# Mutating a nanobody against a Streptomyces DUF1330 protein

The target is a DUF1330 domain-containing protein from Streptomyces, possibly just one domain of it: MMRTSGLVPTPEQAAGLLAGEGSGEIVMVNLLKFSDRPEEYGRYEELVRERLADVGAELRWVGLVEHLVVGDPALDGWDAVALVAYPSKEAFTKMVTSGQYQEAAGYRDRGLAATVLLCCTGREGAR

The starting binder is a 121-residue nanobody: QVQLVESGGGLVQAGGSLRLSCTASGYDLTIILAAWYRQAPGKERELVAAINNRGKTNYADSVKGRFTISRDNTKNTVSLQMDSLKPEDTAVYYCNAFIFIREEYRFRDFWGQGTQVTVSS

Predicted complex (target, then binder):
Amino acid sequence: MMRTSGLVPTPEQAAGLLAGEGSGEIVMVNLLKFSDRPEEYGRYEELVRERLADVGAELRWVGLVEHLVVGDPALDGWDAVALVAYPSKEAFTKMVTSGQYQEAAGYRDRGLAATVLLCCTGREGAR
Amino acid sequence: QVQLVESGGGLVQAGGSLRLSCTASGYDLTIILAAWYRQAPGKERELVAAINNRGKTNYADSVKGRFTISRDNTKNTVSLQMDSLKPEDTAVYYCNAFIFIREEYRFRDFWGQGTQVTVSS
Repeated sequence: MMRTSGLVPTPEQAAGLLAGEGSGEIVMVNLLKFSDRPEEYGRYEELVRERLADVGAELRWVGLVEHLVVGDPALDGWDAVALVAYPSKEAFTKMVTSGQYQEAAGYRDRGLAATVLLCCTGREGAR
Repeated sequence: QVQLVESGGGLVQAGGSLRLSCTASGYDLTIILAAWYRQAPGKERELVAAINNRGKTNYADSVKGRFTISRDNTKNTVSLQMDSLKPEDTAVYYCNAFIFIREEYRFRDFWGQGTQVTVSS
């Protein structure tokens, strides 16, 4: 089983991110499923915090998944959700292509069994 | 600052039982994954048992059926019930926890100081 499969964007996913109008704030929604070495993810988070600051990004919210209330049981098993705001898609891209981020990304890959990353737009506080 | 406080070690005769306890001190935290490791003199530290935030457990083959890991989320405590103890179980036992600290939105890994378990013949 390839642990890195599904942990990095496919070419199509990367191209899709770059194709949209990209000057405004985005929120990256992270679904996280920890591996058998979740402390590696803790190390990643510690290292990436400065990288987020470098590009003006902000960790807005983190929550733990307690229960799947509705949905396909195959979607169960997520551990956490993190919402990270970036000033733009360009800010996100600058961060993830930096050499300092690449070192941190190794820890992320070892700390996660699976992930989903969704690039979203919207206004805080909408209900 | 979060600290892990271990208790429950000691000397016991073979065939006996001990219950180890590990409590995470701190406000508004959740243990995501907790584990007990042990290290006997001259040996490397080895995983004994782990439990995640959903209650799923994992055990080393050498302790399956004899040890039970459990957690009490209201007290942020993880326990290891050790039954049918053997001299080979003699070691320092360490609590390890991967903890979410809600106020800071941080995931951090912590280790206890260790507690001695000695099983005599």

The site combines hydrophobic strand residues of the target (Phe34, Trp61, Val62, Leu64), a helical stretch (Pro38, Glu39, Gly42, Glu45, Arg49) and a loop carrying Asp76. The nanobody covers it mainly with CDR1 and CDR3, while CDR2 reaches the loop. Numbering is sequential along each chain, with no antibody scheme applied.

All structures and binding effects described here are computed predictions, and none has been measured. Each variant is built on the current lead, initially the starting nanobody, and compared with it.

## p.Phe100Arg

This variant is far inferior to the current lead by the score. In the lead, binder Phe100 in CDR3 rests on target Val62 and Leu64; with arginine, the nanobody has no reliable placement. Those aliphatic side chains offer nothing to compensate a charge, which probably makes them poor partners for a guanidinium group.

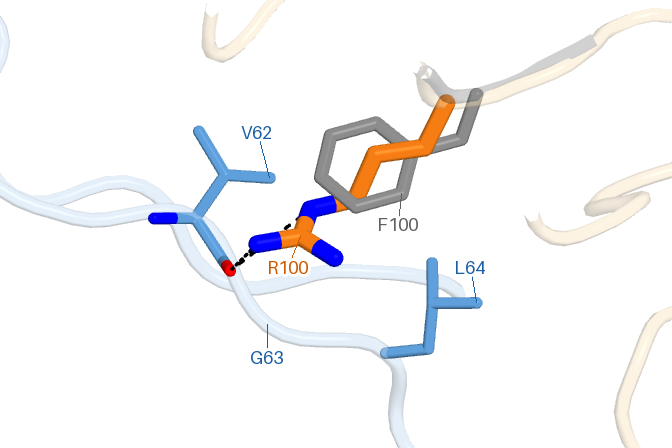
Close-up of p.Phe100Arg near target Val62, Gly63 and Leu64, with the old side chain gray, the new one orange and target residues blue. The close-ups each come from a single predicted structure, whose polar contacts are dashed; the discussion ignores those that don't recur across predictions.

## p.Ile32Arg + p.Arg54Lys + p.Phe100Tyr

By the score, the combination is greatly inferior, and its docking is uncertain. In the lead, binder Ile32 in CDR1 sits against target Phe34 and Leu64. Binder Arg54 in CDR2 forms a salt bridge with target Asp76, touches Gly77 and hydrogen-bonds to the Trp78 backbone. A charge on the hydrophobic patch is a plausible culprit, but the shorter lysine and the added hydroxyl at binder position 100 could also contribute.

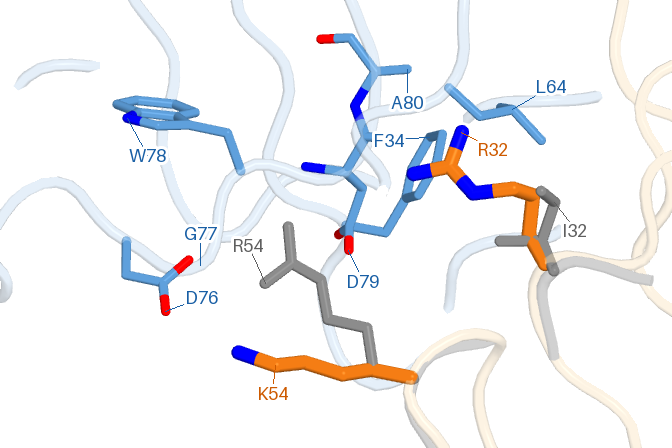
The p.Arg54Lys and p.Ile32Arg mutations, laid onto the earlier design's pose, near target Phe34, Leu64, Asp76 and Trp78.

## p.Ile32Lys + p.Phe98Met + p.Phe100Pro

The score makes this variant much inferior, and no convincing complex emerges. Three hydrophobic contacts change at once, including that of binder Phe98 in CDR3, which lies against target Phe34, Pro38, Glu39 and Gly42. Lysine adds charge, methionine gives up a flat ring and proline constrains the backbone; their effects cannot be separated.

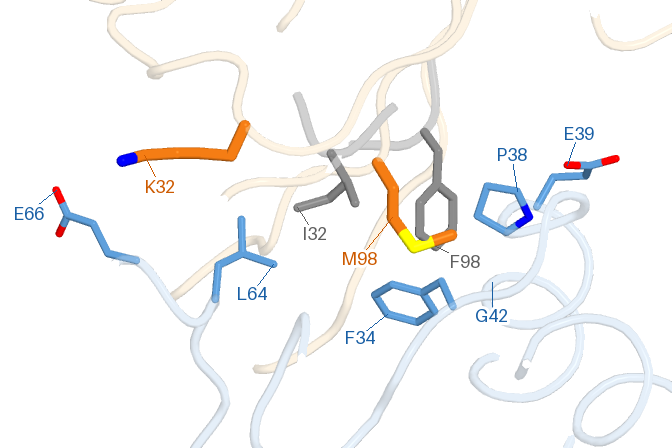
The p.Phe98Met and p.Ile32Lys mutations beside target Phe34, Pro38, Glu39 and Leu64.

## p.Asp109Trp

Tryptophan here is inferior by a wide margin in the score. Binder Asp109 in CDR3 lies against target Glu39, so removing its charge might seem helpful, yet the variant cannot be placed with confidence. The indole may be too bulky for this position, or may disturb the loop.

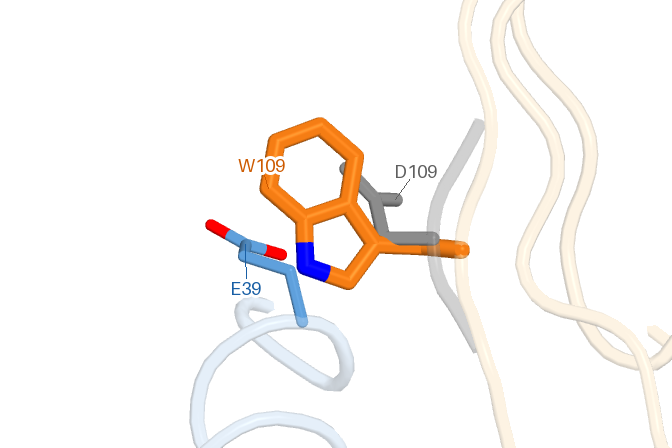
The p.Asp109Trp mutation next to target Glu39.

## p.Phe98Ile

This single mutation leaves the design far inferior by the score, without a dependable binding mode. Isoleucine preserves hydrophobicity, so being nonpolar is evidently not enough at binder position 98. A short, branched side chain probably cannot span target Phe34 and the Pro38 to Gly42 helical turn as the phenyl ring does.

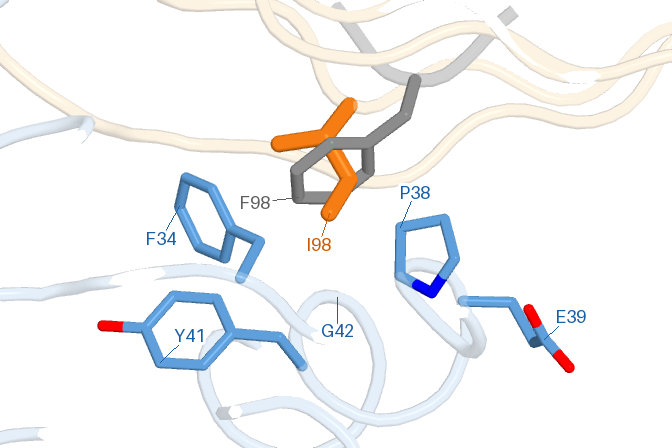
The p.Phe98Ile mutation among target Phe34, Pro38, Glu39, Tyr41 and Gly42.

## p.Tyr105Leu

The variant and the current lead are about equivalent by the score, so the lead stands. Binder Tyr105 in CDR3 touches target Trp61 and Val62, whereas leucine keeps only Val62. Elsewhere, binder Asp109 comes close to the like charge of target Glu39. The tyrosine's contact with the tryptophan appears dispensable.

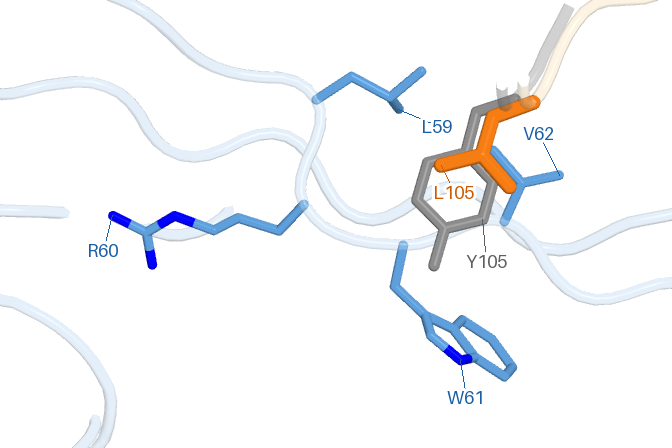
The p.Tyr105Leu mutation alongside target Leu59, Arg60, Trp61 and Val62.

## p.Phe98Lys + p.Tyr105Phe + p.Asp109Gly

Together these are heavily inferior by the score, and the nanobody's position is unresolved. Lysine replaces the binder ring that meets target Phe34 and Pro38, making it the likeliest cause given the isoleucine result. Losing the hydroxyl at binder position 105 seems milder, while glycine at 109 removes the side chain facing target Glu39 and may loosen CDR3. None is isolated here.

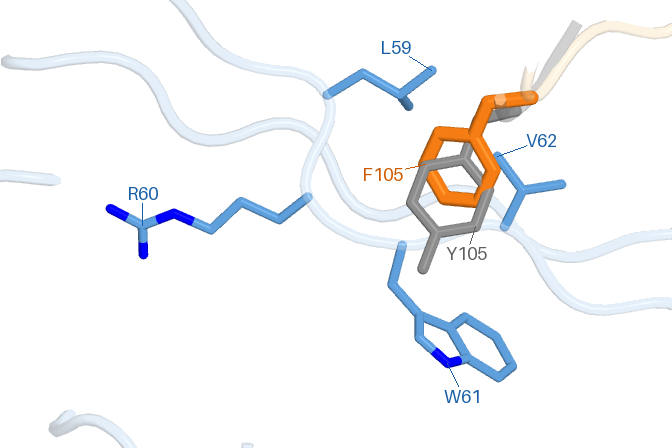
The p.Tyr105Phe mutation by target Leu59, Arg60, Trp61 and Val62.

## p.Phe107Leu

The leucine variant comes out far inferior by the score and yields no trustworthy complex. Binder Phe107 in CDR3 bridges target Phe34, Val62 and Leu64, and its backbone hydrogen-bonds to target Glu45. Leucine could in principle make that backbone bond too, so the likelier loss is the ring's ability to fill the hydrophobic patch.

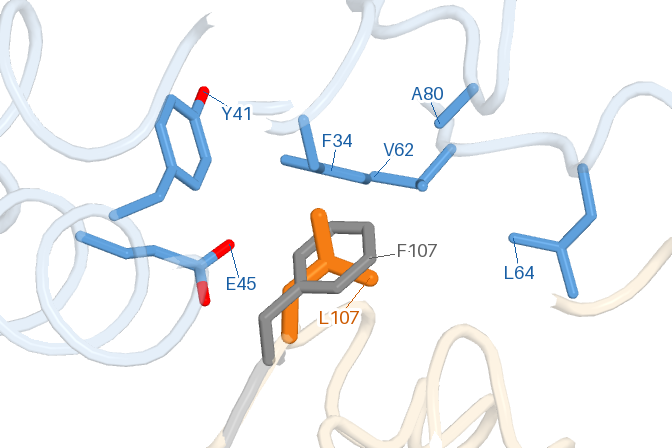
The p.Phe107Leu mutation amid target Phe34, Tyr41, Glu45, Val62 and Leu64.

## p.Asn53Leu

This variant is superior by the score and becomes the current lead. Binder Asn53 in CDR2 only grazes target Asp79; leucine instead brushes target Leu64, Val65 and Glu66. It may extend the hydrophobic cover around Leu64, although such light contacts are a thin explanation. The gain comes even as binder Arg54 loses its hydrogen bond to the target Trp78 backbone and binder Asp109 approaches the charge of target Glu39.

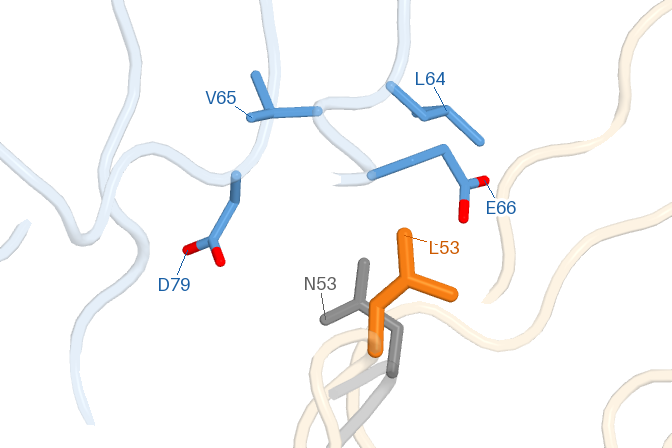
The p.Asn53Leu mutation near target Leu64, Val65, Glu66 and Asp79.

## p.Phe98Tyr

By the score, tyrosine is much inferior to the new lead, and no clear pose is found. Binder Phe98 now contacts target Phe34, Pro38 and Glu39. Since tyrosine differs by only a hydroxyl, the ring's tip probably has little spare room or no suitable hydrogen-bond partner.

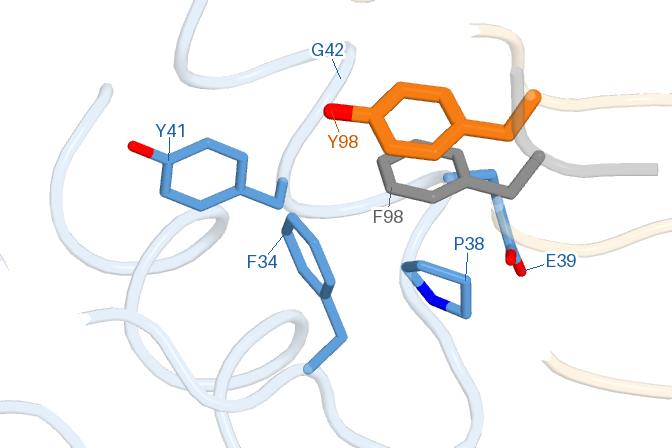
The p.Phe98Tyr mutation with target Phe34, Pro38, Glu39, Tyr41 and Gly42.

## p.Phe98His

Histidine is inferior by the score, though less severely than tyrosine. It keeps target Phe34 and Pro38 but loses Glu39. Meanwhile, binder Leu53 settles against target Glu66, and binder Arg54 regains its bond to the target Trp78 backbone, without making up the deficit. A flat ring no longer than phenylalanine seems to preserve the pose, while the smaller, more polar imidazole fills the space less well.

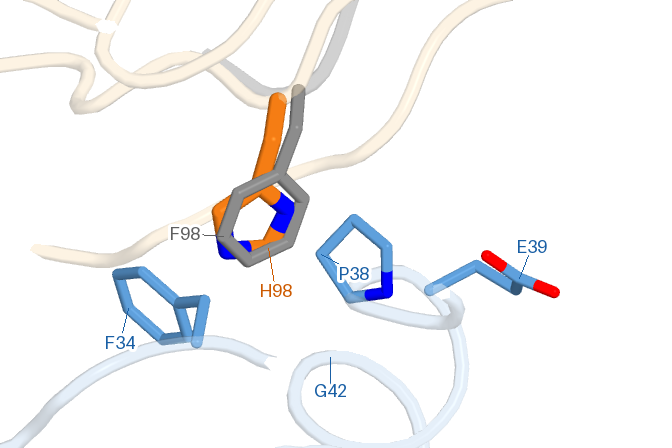
The p.Phe98His mutation facing target Phe34, Pro38, Glu39 and Gly42.

## p.Leu33Met + p.Phe98Ile + p.Tyr105Asn

The triple variant is far inferior by the score, with its placement left in doubt. In the lead, binder Leu33 in CDR1 touches target Pro38, and binder Tyr105 lies on target Leu59 and Trp61. Isoleucine at binder position 98 was very costly alone and could account for the result, so little can be inferred about the other two mutations.

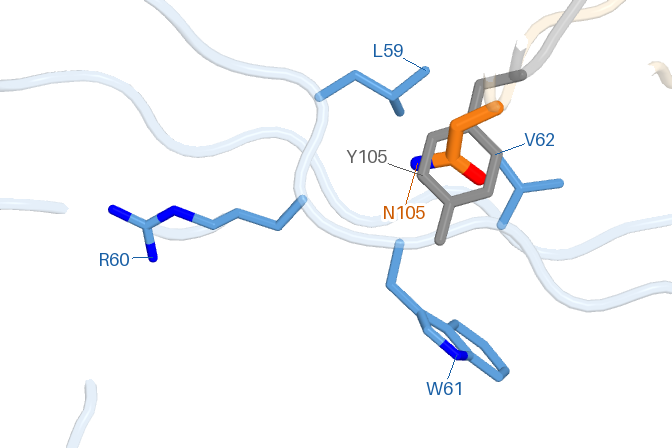
The p.Tyr105Asn mutation near target Leu59, Arg60, Trp61 and Val62.

## p.Thr30Ile + p.Arg106Glu + p.Phe107Tyr

The score puts this combination far below the lead, and it has no credible docked structure. Binder Thr30 in CDR1 contacts target Leu64, and binder Arg106 in CDR3 lies against the like-charged target Arg49. Glutamate could pair with Arg49 but might be repelled by target Glu45. Tyrosine adds a hydroxyl to binder Phe107, which in this lead is surrounded by target Phe34, Tyr41, Glu45, Val62 and Leu64. That hydroxyl is a reasonable suspect, though it is not tested alone.

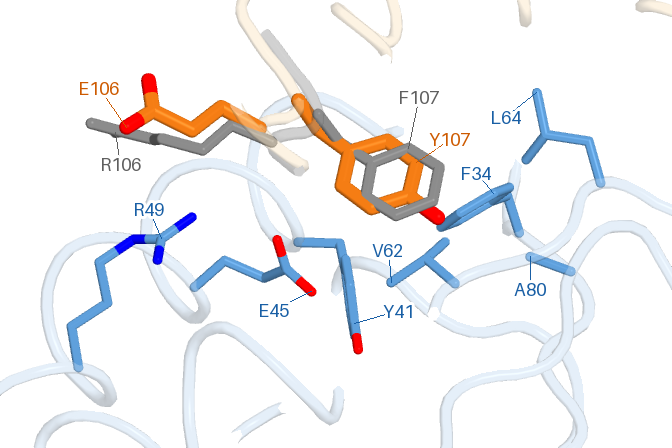
The p.Phe107Tyr and p.Arg106Glu mutations among target Phe34, Glu45, Arg49, Val62 and Leu64.

## p.Tyr105Asp

Aspartate is roughly on a par with tyrosine by the score, and the lead is unchanged. The ring's packing on target Leu59 and Trp61 gives way to glancing contacts with target Glu45 and Leu59, while binder Arg54 recovers its bond to the target Trp78 backbone. With both leucine and aspartate tolerated, binder position 105 looks peripheral to the interface.

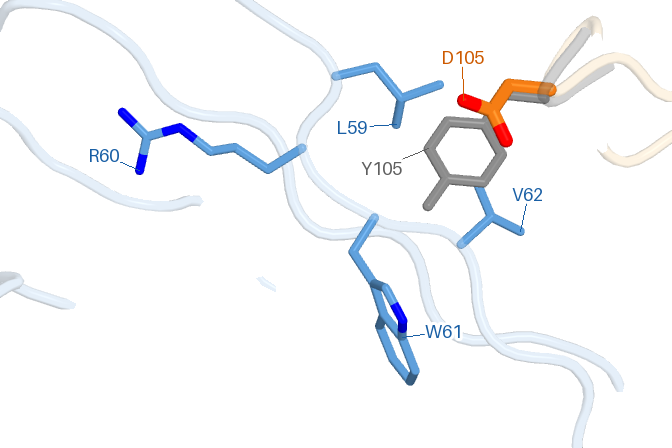
The p.Tyr105Asp mutation beside target Leu59, Arg60, Trp61 and Val62.

## p.Arg106His + p.Arg108Lys + p.Asp109Asn

These three CDR3 mutations are together superior by the score, and all pass into the current lead. Binder His106 keeps the packing against target Arg49, sheds the like-charge pairing and hydrogen-bonds to target Glu45, although the binder Phe107 backbone loses its own bond to that glutamate. Binder Asn109 still touches target Glu39, now without a negative charge. Neither arginine nor lysine at binder position 108 makes a lasting target contact. Relief of two repulsions is a plausible explanation, but this variant cannot apportion the credit.

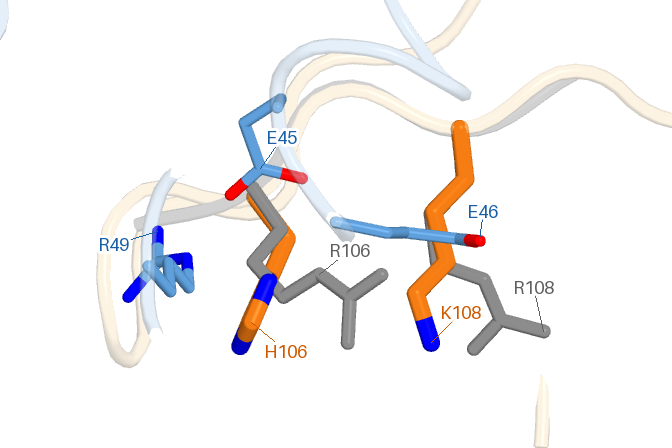
The p.Arg106His and p.Arg108Lys mutations near target Glu45, Glu46 and Arg49.

## p.His106Arg

Restoring the arginine is inferior by the score, so histidine stays. The hydrogen bond to target Glu45 disappears, and a positive charge again sits beside target Arg49. Because binder Lys108 and Asn109 remain, this variant shows that His106 makes its own contribution, probably by offering a hydrogen bond while staying largely neutral.

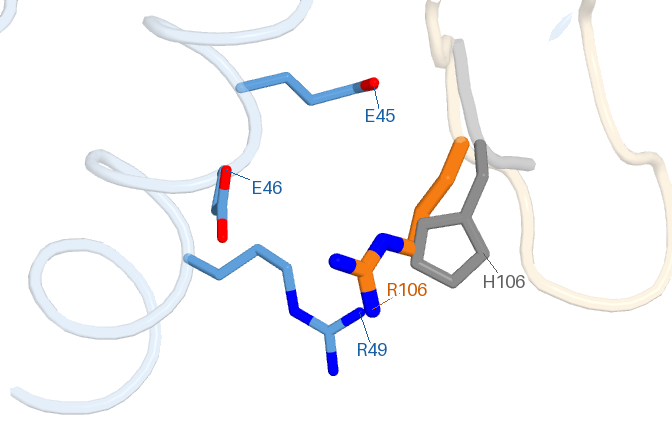
The p.His106Arg mutation opposite target Glu45, Glu46 and Arg49.

## p.Leu53Gly + p.Phe100Gly + p.Asn109Asp

This variant is greatly inferior by the score and finds no well-defined position. In the current lead, binder Leu53 rests on target Leu64, and binder Phe100 covers target Val62 and Leu64. The glycines remove both side chains and add flexibility, while aspartate returns a negative charge to the position facing target Glu39. Any of these could contribute.

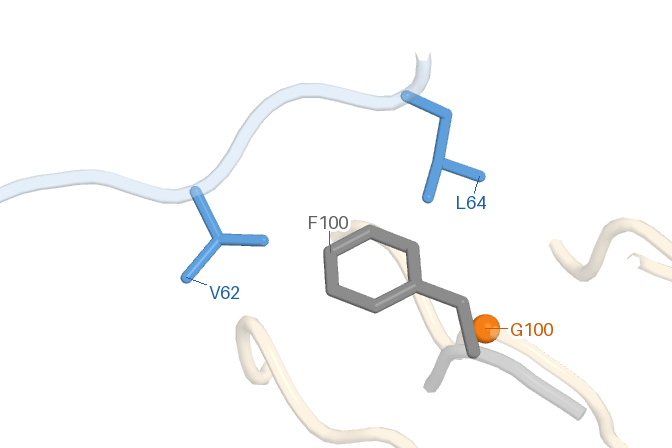
The p.Phe100Gly mutation over target Val62 and Leu64.

## p.Leu33Arg

By the score, arginine is superior, and this variant becomes the current lead. Binder residue 33 lies against target Pro38 both before and after, so the contacts do not explain the gain. Arginine's aliphatic stem may stand in for leucine while its charge complements nearby target Asp36 and Glu39, but no salt bridge is seen.

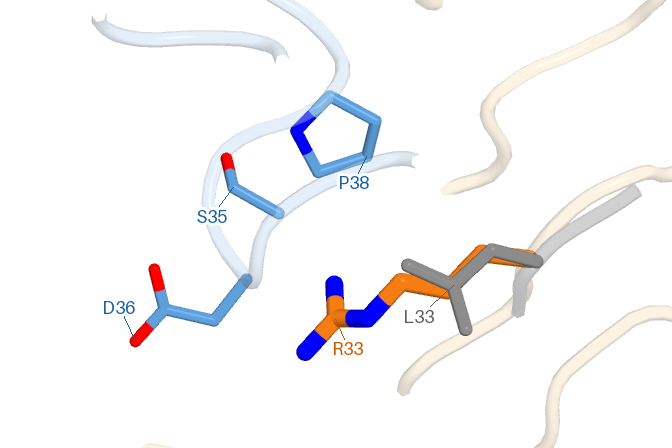
The p.Leu33Arg mutation next to target Ser35, Asp36 and Pro38.

## The final design: p.Leu33Arg + p.Asn53Leu + p.Arg106His + p.Arg108Lys + p.Asp109Asn

The best design overall is far superior to the starting nanobody by the score, and its interface is predicted with moderate confidence.

Its sequence is: QVQLVESGGGLVQAGGSLRLSCTASGYDLTIIRAAWYRQAPGKERELVAAINLRGKTNYADSVKGRFTISRDNTKNTVSLQMDSLKPEDTAVYYCNAFIFIREEYHFKNFWGQGTQVTVSS

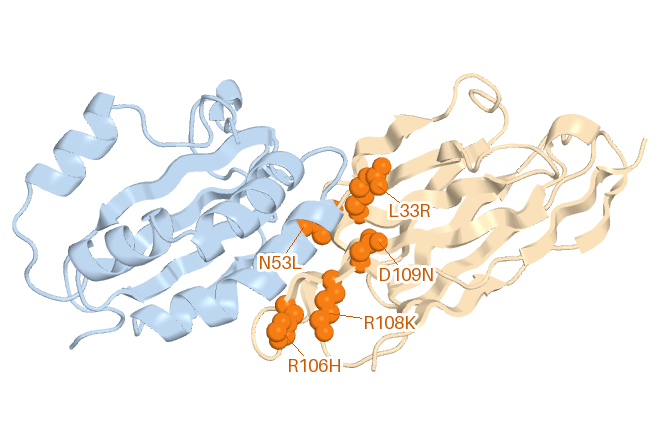
The whole final complex, with the target pale blue, the binder pale orange and the side chains that differ from the start shown as orange spheres.

## What this target wants from a binder

The predictions favor a hydrophobic core built on binder Phe98, Phe100 and Phe107, covering target Phe34, Pro38, Tyr41, Val62 and Leu64. The evidence for phenylalanine is strongest at position 98, where a branched chain, an added hydroxyl and a polar ring each lower predicted binding. Leucine is a poor substitute at 107, as is arginine at 100. Binder Thr30, Ile32 and the favored Leu53 complete the cover over target Leu64. Binder Arg54 keeps its salt bridge to target Asp76, though positions 30, 32 and 54 are never tested alone.

Around this core, the predictions favor side chains suited to the local charges: histidine at binder position 106, between target Glu45 and Arg49, and arginine at 33, beside target Pro38. A small neutral residue at binder position 109 appears compatible with target Glu39, although its separate benefit is unproven. Binder position 105 is permissive, and 108 makes no steady contact.

The changes to avoid, on these predictions, are shrinking the core rings or making them polar, placing charge on the hydrophobic patch, putting arginine against target Arg49, and adding tryptophan's bulk opposite target Glu39.